Engineer: The target is a Pseudomonadota protein containing a transposase IS111A/IS1328/IS1533 N-terminal domain, possibly shown here as just one domain: MPNAPLQPVATLGIDIGKNSFHLIGLDARGAIVLRQKLSRGQVEQRLVNMPTCLIGMEACVGAHHLSRQLLALGHDVKLIPLSS

The starting design is a 93-residue minibinder: EEEEEEEEEEEDYDEDFDSRYEIFRIILLAILAQVEEKMEAAKKGKKPSIKAFRKIAKKRALSEIKRLGGSKKAQKWALRKIDRFFDEYEANQ

Structure prediction before any mutation:
């Protein structure tokens, strides 16, 4: 319980897989401070409970709906074309 | 005869997806988001060229991939992804 996070997440990368979303959060210095694999519903809940941050997310068919939800929560989302 | 439809190229990573390439892909997403944010901020009057930001993204990505033990194949993969991102970014300006 008193294991507080070392650094807040400044930038979060989200990769959209078949059945899950893979998250890596970087602090302001670029160190990895978050690494999780979550379902779609878990991603939304995780980010509701996070301070707003910059999110890089793969531009694909499944990304646009999630992107709109995360923007509505106040996060800044960039859709990055990495498939191809 | 395995299959001949919808098969992606496998040259970008090993035959089985490696958790290390998963990490590299996600780190690229974060790096490119940061660089894009800086490019958007720079538009208001400062003129670092998009070419300069492309070089910054490449240097940052190579540094991170090397630190995580990424091969030259992973490094070249990352450079190609970054070039594609910037080519598309420029096309949308």
């Amino acid at each position: 319980m008193p294991n507080a996070p070392l650094q807040p997440v400044a930038t979060l990368g989200i990769d959209i897989g078949k059945n899950s979303f893979h998250l890596i959060g970087l602090d302001a210095r670029g160190a990895i401070v978050l690494r999780q694999k979550l379902s779609r519903g878990q991603v939304e809940q995780r980010l509701v409970n996070m301070p707003t941050c910059l999110i890089g997310m793969e531009a694909c068919v499944g990304a646009h709906h999630l992107s709109r939800q995360l923007l509505a929560l106040g996060h800044d989302v960039k859709l990055i074309p990495l498939s191809s | 005869e395995e299959e001949e439809e919808e098969e992606e190229e496998e040259e970008d990573y090993d035959e089985d997806f490696d958790s290390r390439y998963e990490i590299f892909r996600i780190i690229l997403l974060a790096i490119l988001a940061q660089v894009e944010e800086k490019m958007e901020a720079a538009k208001k009057g400062k003129k670092p060229s998009i070419k300069a930001f492309r070089k910054i993204a490449k240097k940052r990505a190579l540094s991170e991939i090397k630190r995580l033990g990424g091969s030259k194949k992973a490094q070249k993969w990352a450079l190609r992804k970054i070039d594609r991102f910037f080519d598309e970014y420029e096309a949308n300006q």

Where does it sit?

Analyst: Binder helix 2 lies across the target's strands, against Thr11, Gly13, Ile24, Leu26, Leu54 and Ile80, with charged Asp15, Arg35, Glu58 and Lys78 nearby. Binder helix 4 meets the target loop from Pro81 to Ser84. Every structure and binding outcome here comes from computation, not measurement. Each step is compared with the reference, the best design so far.

Engineer: What does E22R+I23D do in helix 2?

Analyst: Predicted binding is improved, and this becomes the reference. Binder Arg22 trades glutamate's hydrogen bond to target His22 for a salt bridge with target Asp15. Binder Asp23 still touches target Ile24 and pairs with target Arg35, which isoleucine only rested against. Complementary charge is a plausible explanation, though neither mutation is tested alone.

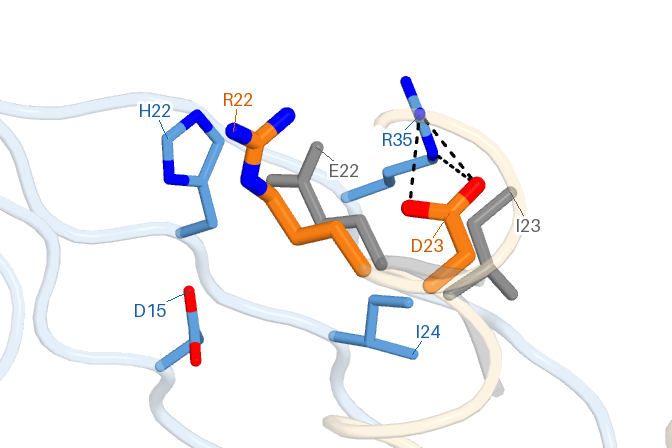
E22R+I23D near target Asp15, His22, Ile24 and Arg35, with old side chains gray, new ones orange and target residues blue. Dashes in these pictures mark polar contacts in a single prediction; a bond that most other predictions lack is treated as absent in the text.

Engineer: And R22I+K81P?

Analyst: Predicted affinity decreases, so the reference stays. Binder Ile22 has no lasting contact, and both binder Arg22's and Arg25's bridges to target Asp15 are gone. In helix 4, proline loses lysine's hydrogen bond to the backbone of target Leu82 and may also strain the helix.

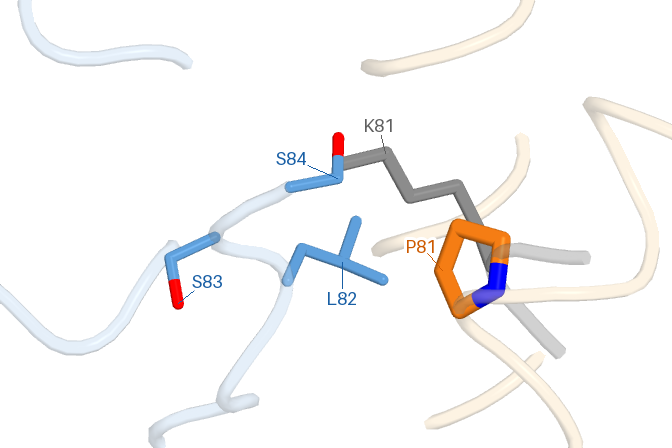
K81P beside target Leu82, Ser83 and Ser84.

Engineer: How about D23E+A30I+E36F+F85V?

Analyst: The set is computed to be favorable and becomes the reference. In helix 2, binder Ala30 touched only target Leu26; Ile30 also reaches target Thr11, Leu12, Gly13 and Ile24. Binder Phe36 settles against target Ile80, which glutamate only grazed, while Val85 in helix 4 adds target Leu82 to its contacts. Binder Glu23 keeps the bridge to target Arg35. Fuller nonpolar packing probably helps, but the credit cannot be divided.

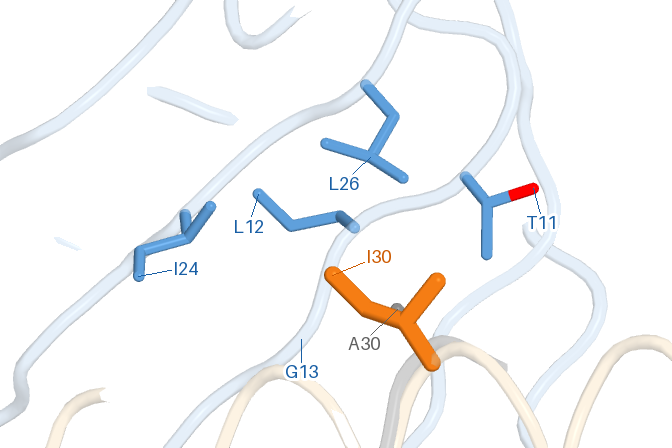
A30I against target Thr11, Leu12, Gly13, Ile24 and Leu26.

Engineer: What comes of D16Y+R22Q+E23D+E37D?

Analyst: Predicted binding is essentially unchanged, and the reference holds. Binder Gln22 replaces the salt bridge to target Asp15 with a hydrogen bond. Binder Asp37 gains a bridge to target Lys78 but remains near the like charge of target Asp76. Binder Asp23 keeps glutamate's partners, and Tyr16, in a binder loop, finds none. The exchanges may balance.

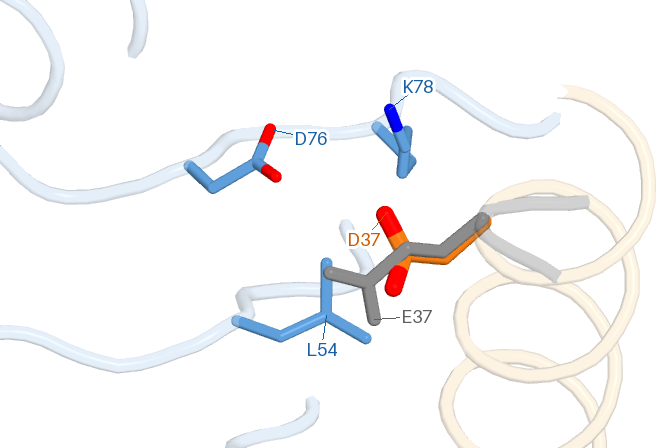
E37D near target Leu54, Asp76 and Lys78.

Engineer: And E3D+E64L, in helices 1 and 3?

Analyst: They are computed to be neutral and are not kept. Neither glutamate had a steady target contact. Binder Asp3 has none either, and Leu64 only brushes target Leu26.

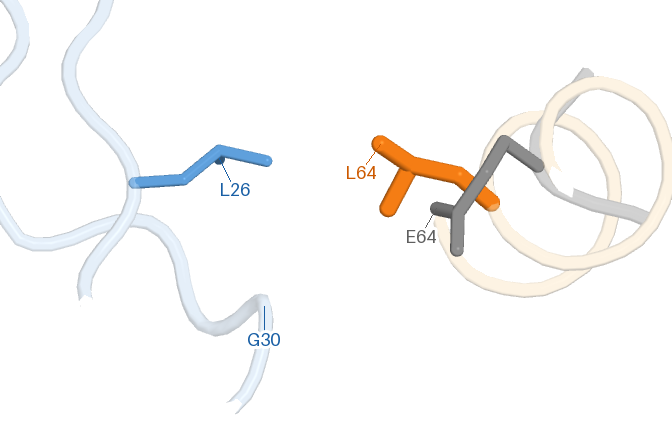
E64L near target Leu26 and Gly30.

Engineer: What happens with L29R+E88H?

Analyst: Predicted binding is reduced, so both are dropped. Binder Leu29 lay against target Met57, Ile80 and Leu82. Arginine keeps those contacts and bridges to target Asp15 and Glu58, yet burying a charge may cost more than the bridges repay. In helix 4, binder His88 loses glutamate's hydrogen bond to target Ser84, and Lys81 loses its own to the target backbone.

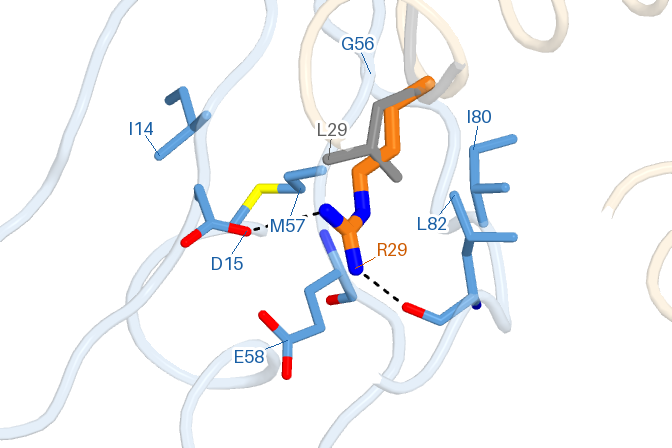
L29R among target Asp15, Met57, Glu58, Ile80 and Leu82.

Engineer: What about E2D+E3D?

Analyst: Predicted affinity holds level, and the reference stays. These helix 1 positions have no steady contact with the target, whichever acid they carry.

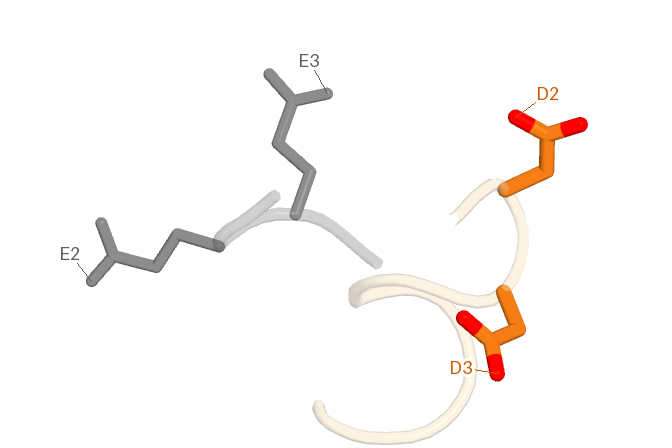
E2D+E3D, with the old binder laid onto the new pose and no target residue close enough to draw.

Engineer: And L32F+A33N in helix 2?

Analyst: The pair is computed to be strongly unfavorable and is discarded. Binder Phe32 adds target Leu82 to leucine's contact with target Ile80, but Asn33 loses alanine's contact with target Leu54. Binder Gln34 and Glu37 also leave that leucine, and Phe36 leaves target Ile80. The larger side chains may be lifting this stretch of helix off the strands.

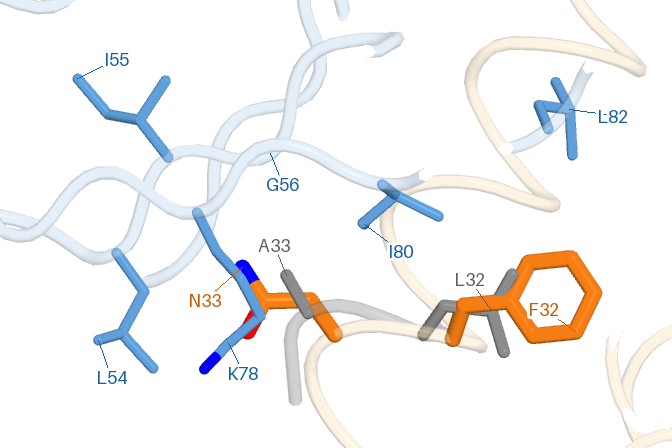
L32F+A33N near target Leu54, Lys78, Ile80 and Leu82.

Engineer: How does L28S+Q34F+F36Y+K81R fare?

Analyst: Predicted affinity decreases sharply, so none is kept. Binder Ser28 gives up leucine's packing with target Leu82. Binder Phe34 cannot make glutamine's hydrogen bond to target Thr11, and Arg81 loses lysine's bond to the target backbone. Binder Tyr36 gains target Pro81, apparently without compensating. No single loss can be blamed.

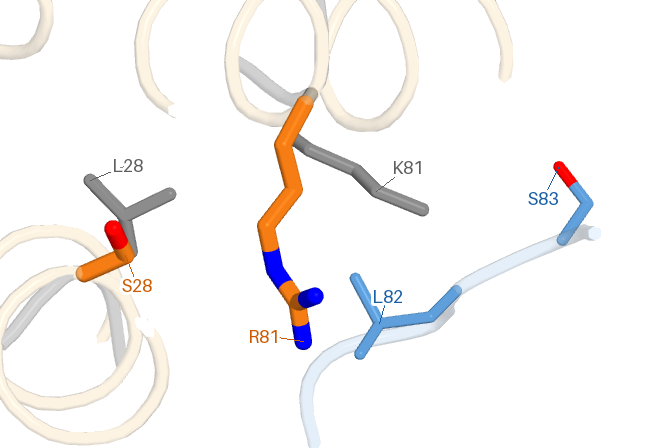
L28S and K81R near target Leu82 and Ser83.

Engineer: And K81P+E88K in helix 4?

Analyst: This is computed to be unfavorable, leaving the reference in place. Binder Pro81 again scarcely reaches target Leu82. Binder Lys88 stays on target Pro81 but loses the hydrogen bond to target Ser84. Proline has now appeared in two setbacks, which makes it suspect, though it never comes alone.

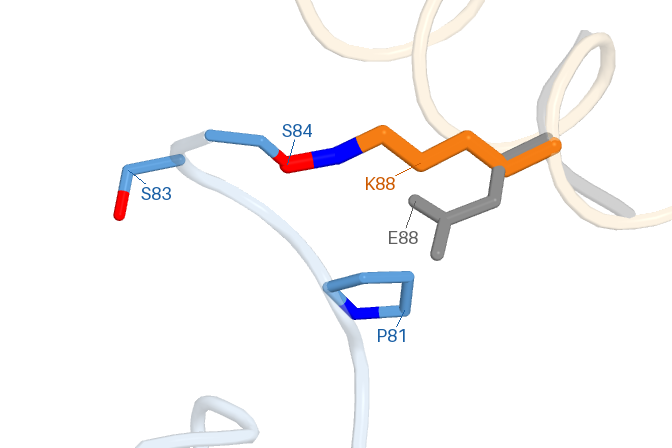
E88K near target Pro81, Ser83 and Ser84.

Engineer: What does L29Y+F36L give?

Analyst: Predicted binding is reduced, and the pair is set aside. Binder Tyr29 reaches further than leucine, hydrogen bonding to target Asp15 and Glu58. However, binder Arg25 and Leu28 come off target Leu82, Val85 comes off target Ile80, and Leu36 barely reaches it. The bulky ring may gain its contacts at its neighbors' expense.

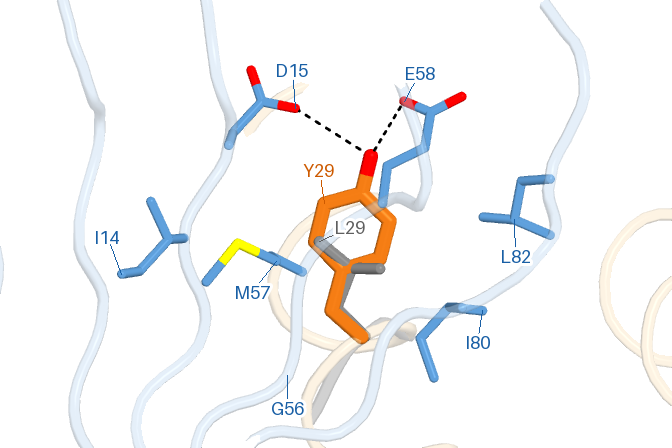
L29Y among target Ile14, Asp15, Glu58, Ile80 and Leu82.

Engineer: And L28I+E88M?

Analyst: Predicted binding is about the same, so the reference stands. Binder Ile28 meets target Leu82 as leucine did. Binder Met88 keeps target Pro81 without the hydrogen bond to target Ser84. That bond seems dispensable, which points more toward the accompanying mutations in the earlier setbacks involving position 88.

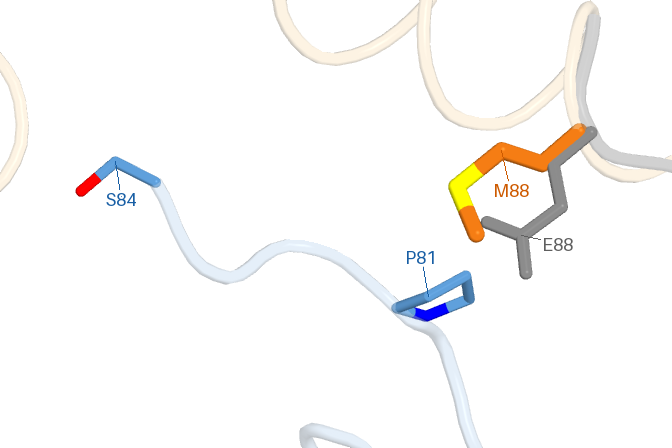
E88M beside target Pro81 and Ser84.

Engineer: What about E23I+I26L+I27L+E40A, along helix 2?

Analyst: The set is computed to be neutral and is not adopted. Binder Ile23 loses the bridge to target Arg35, and Ala40 the one to target Lys78, which binder Glu37 takes over. Binder Leu26 keeps isoleucine's contacts and adds target Ile14 and Leu23, while binder Leu27 reaches target Leu26. Extra packing may offset the lost charge pairing.

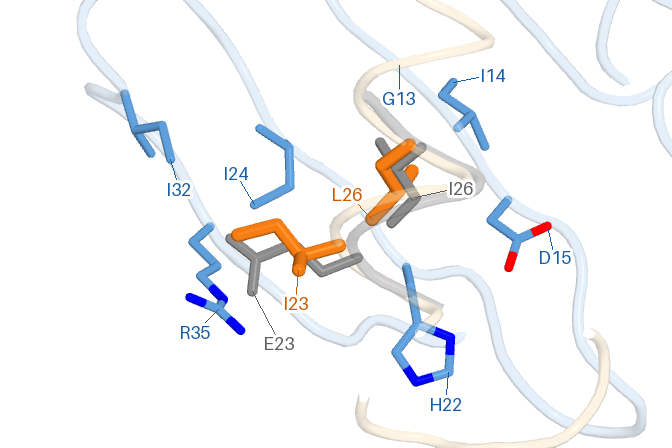
I26L and E23I near target Gly13, Asp15, His22, Ile24 and Arg35.

Engineer: And R25F+K81M?

Analyst: Predicted affinity shows no clear change, and the reference remains. In helix 2, binder Phe25 exchanges arginine's bridge to target Asp15 for packing against it and target Glu58. Binder Met81 stays on target Leu82 without the backbone hydrogen bond. Losing that bond is therefore unlikely to be the whole explanation for the proline results.

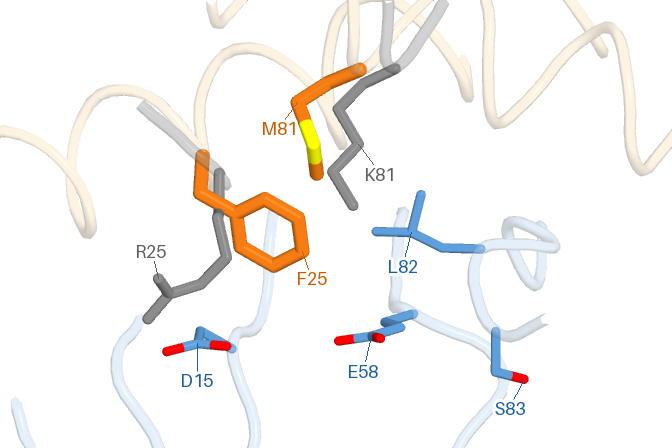
R25F+K81M near target Asp15, Glu58, Leu82 and Ser83.

Engineer: How does R22Y+R25H+A33V+V85W turn out?

Analyst: Predicted binding is greatly reduced, and all are dropped. Binder Tyr22 and His25 give up the arginine bridges to target Asp15, though histidine still hydrogen bonds there. Binder Trp85 keeps target Pro81 but loses target Ile80 and Leu82. Binder Val33 gains that isoleucine, while Gln34 and Phe36 lose packing, as they did alongside Asn33. Crowding at position 33 is one possible contributor.

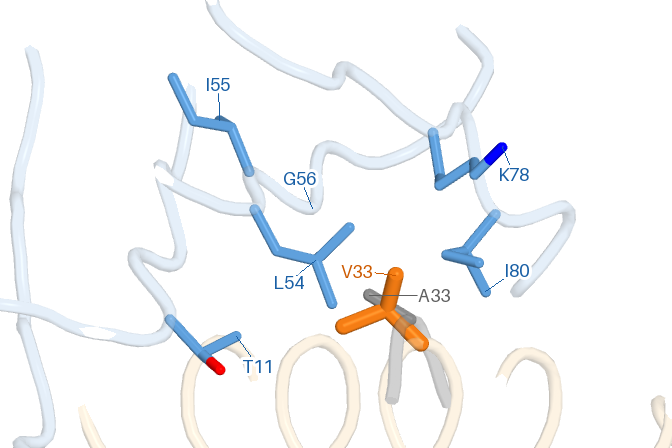
A33V near target Thr11, Leu54, Lys78 and Ile80.

Engineer: And R22Q+E23L+I26L+E40A?

Analyst: Predicted binding is effectively unchanged, so the reference carries on. Binder Gln22 retains only target His22, and binder Leu23 only target Ile24. Binder Leu26 again broadens its packing, and Glu37 again replaces Glu40 at target Lys78. The salt bridges from binder positions 22 and 23 appear replaceable in this setting.

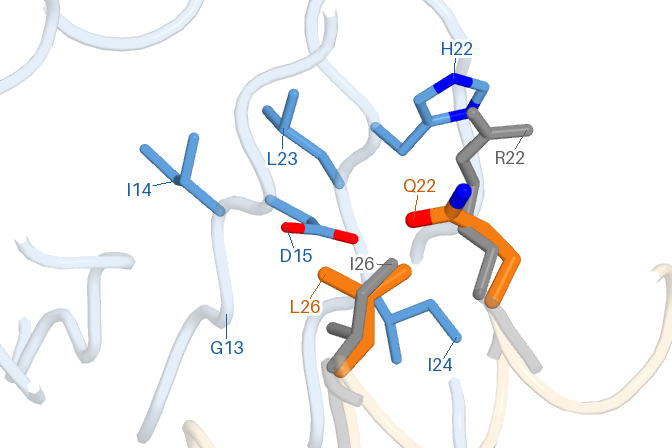
I26L and R22Q near target Gly13, Ile14, Asp15, His22 and Ile24.

Engineer: What follows from E23Y+L29K?

Analyst: Predicted affinity decreases, and neither is kept. Binder Tyr23 swaps the bridge to target Arg35 for contact with target Ile32. Binder Lys29 pairs with target Asp15 and Glu58 but leaves target Ile80. Since position 23 has tolerated losing its charge, position 29 is the likelier cause: arginine, tyrosine and lysine all bring polar groups into a spot that seems to prefer leucine.

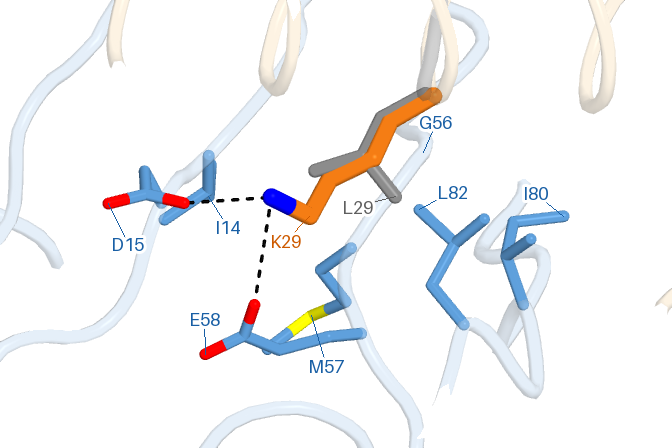
L29K among target Asp15, Met57, Glu58, Ile80 and Leu82.

Engineer: And I26T+A33F?

Analyst: These are computed to be highly unfavorable and are discarded. Binder Thr26, smaller and more polar than isoleucine, loses target His22. Binder Phe33 adds target Thr11 but puts a large ring where a methyl group sat. Every enlargement of Ala33 has accompanied a large predicted drop, suggesting little room there, although other mutations always come along.

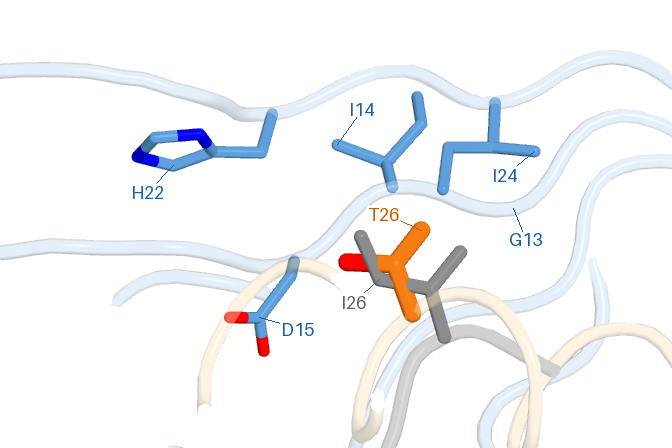
I26T near target Gly13, Asp15, His22 and Ile24.

Engineer: What does R22N+I30H do?

Analyst: Predicted affinity decreases steeply, so the reference stays. Binder Asn22 barely reaches target Asp15 and loses target His22. Binder His30 hydrogen bonds to target Thr11 and the backbone of target Gly13 and Ile24, but loses isoleucine's packing on Ile24. Binder Gln34 also loses its bond to target Thr11. A polar ring may be poorly suited to this largely nonpolar patch, despite the new bonds.

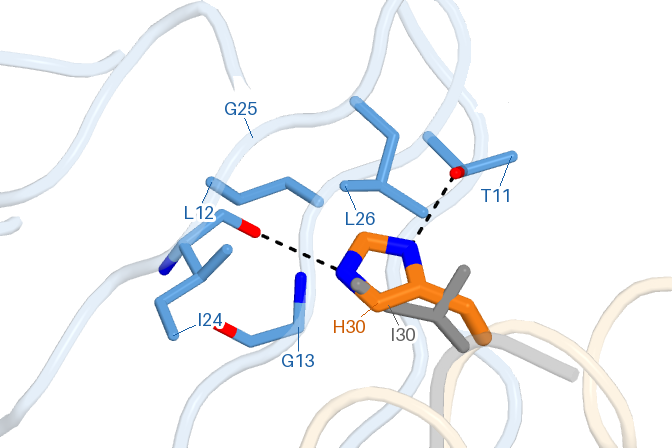
I30H against target Thr11, Leu12, Gly13, Ile24 and Leu26.

Engineer: Which design is best overall?

Analyst: The one from step 3, carrying E22R+I23E+A30I+E36F+F85V relative to the start. Its predicted binding is greatly improved, and its modelled interface is confident.

Its sequence is: EEEEEEEEEEEDYDEDFDSRYREFRIILLIILAQVFEKMEAAKKGKKPSIKAFRKIAKKRALSEIKRLGGSKKAQKWALRKIDRVFDEYEANQ

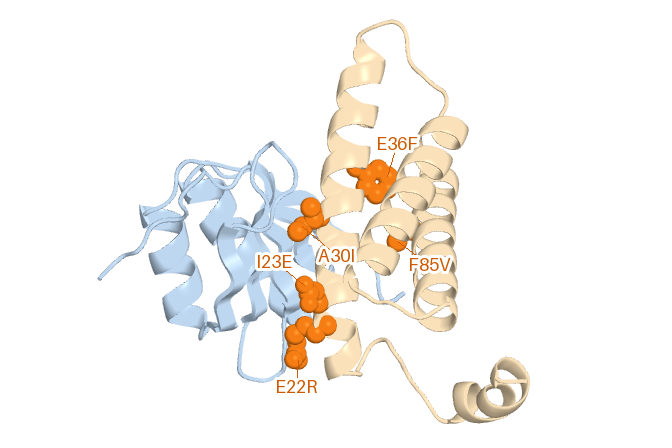
The final complex, with the target pale blue, the binder pale orange and side chains that differ from the start as orange spheres.

Engineer: So what does this target want from a binder?

Analyst: The predictions favor a close-fitting nonpolar face on helix 2, although combined mutations make each preference an inference. That means isoleucine or leucine at binder position 26 over target Gly13 and Ile24, Ile30 beside target Leu26, Leu29 against target Met57, Ile80 and Leu82, and a small Ala33 over target Leu54. Binder Gln34 supplies a hydrogen bond to target Thr11, while nonpolar side chains at binder positions 28, 32, 36 and 85 cover target Ile80 to Leu82.

Around that core, they favor arginine near target Asp15 and acids near target Arg35 and Lys78, though individual bridges are replaceable. They disfavor enlarging binder position 33, polar or charged groups at 26, 29 and 30, and proline at 81. In these models, extra hydrogen bonds and salt bridges do not make up for disturbing the nonpolar core.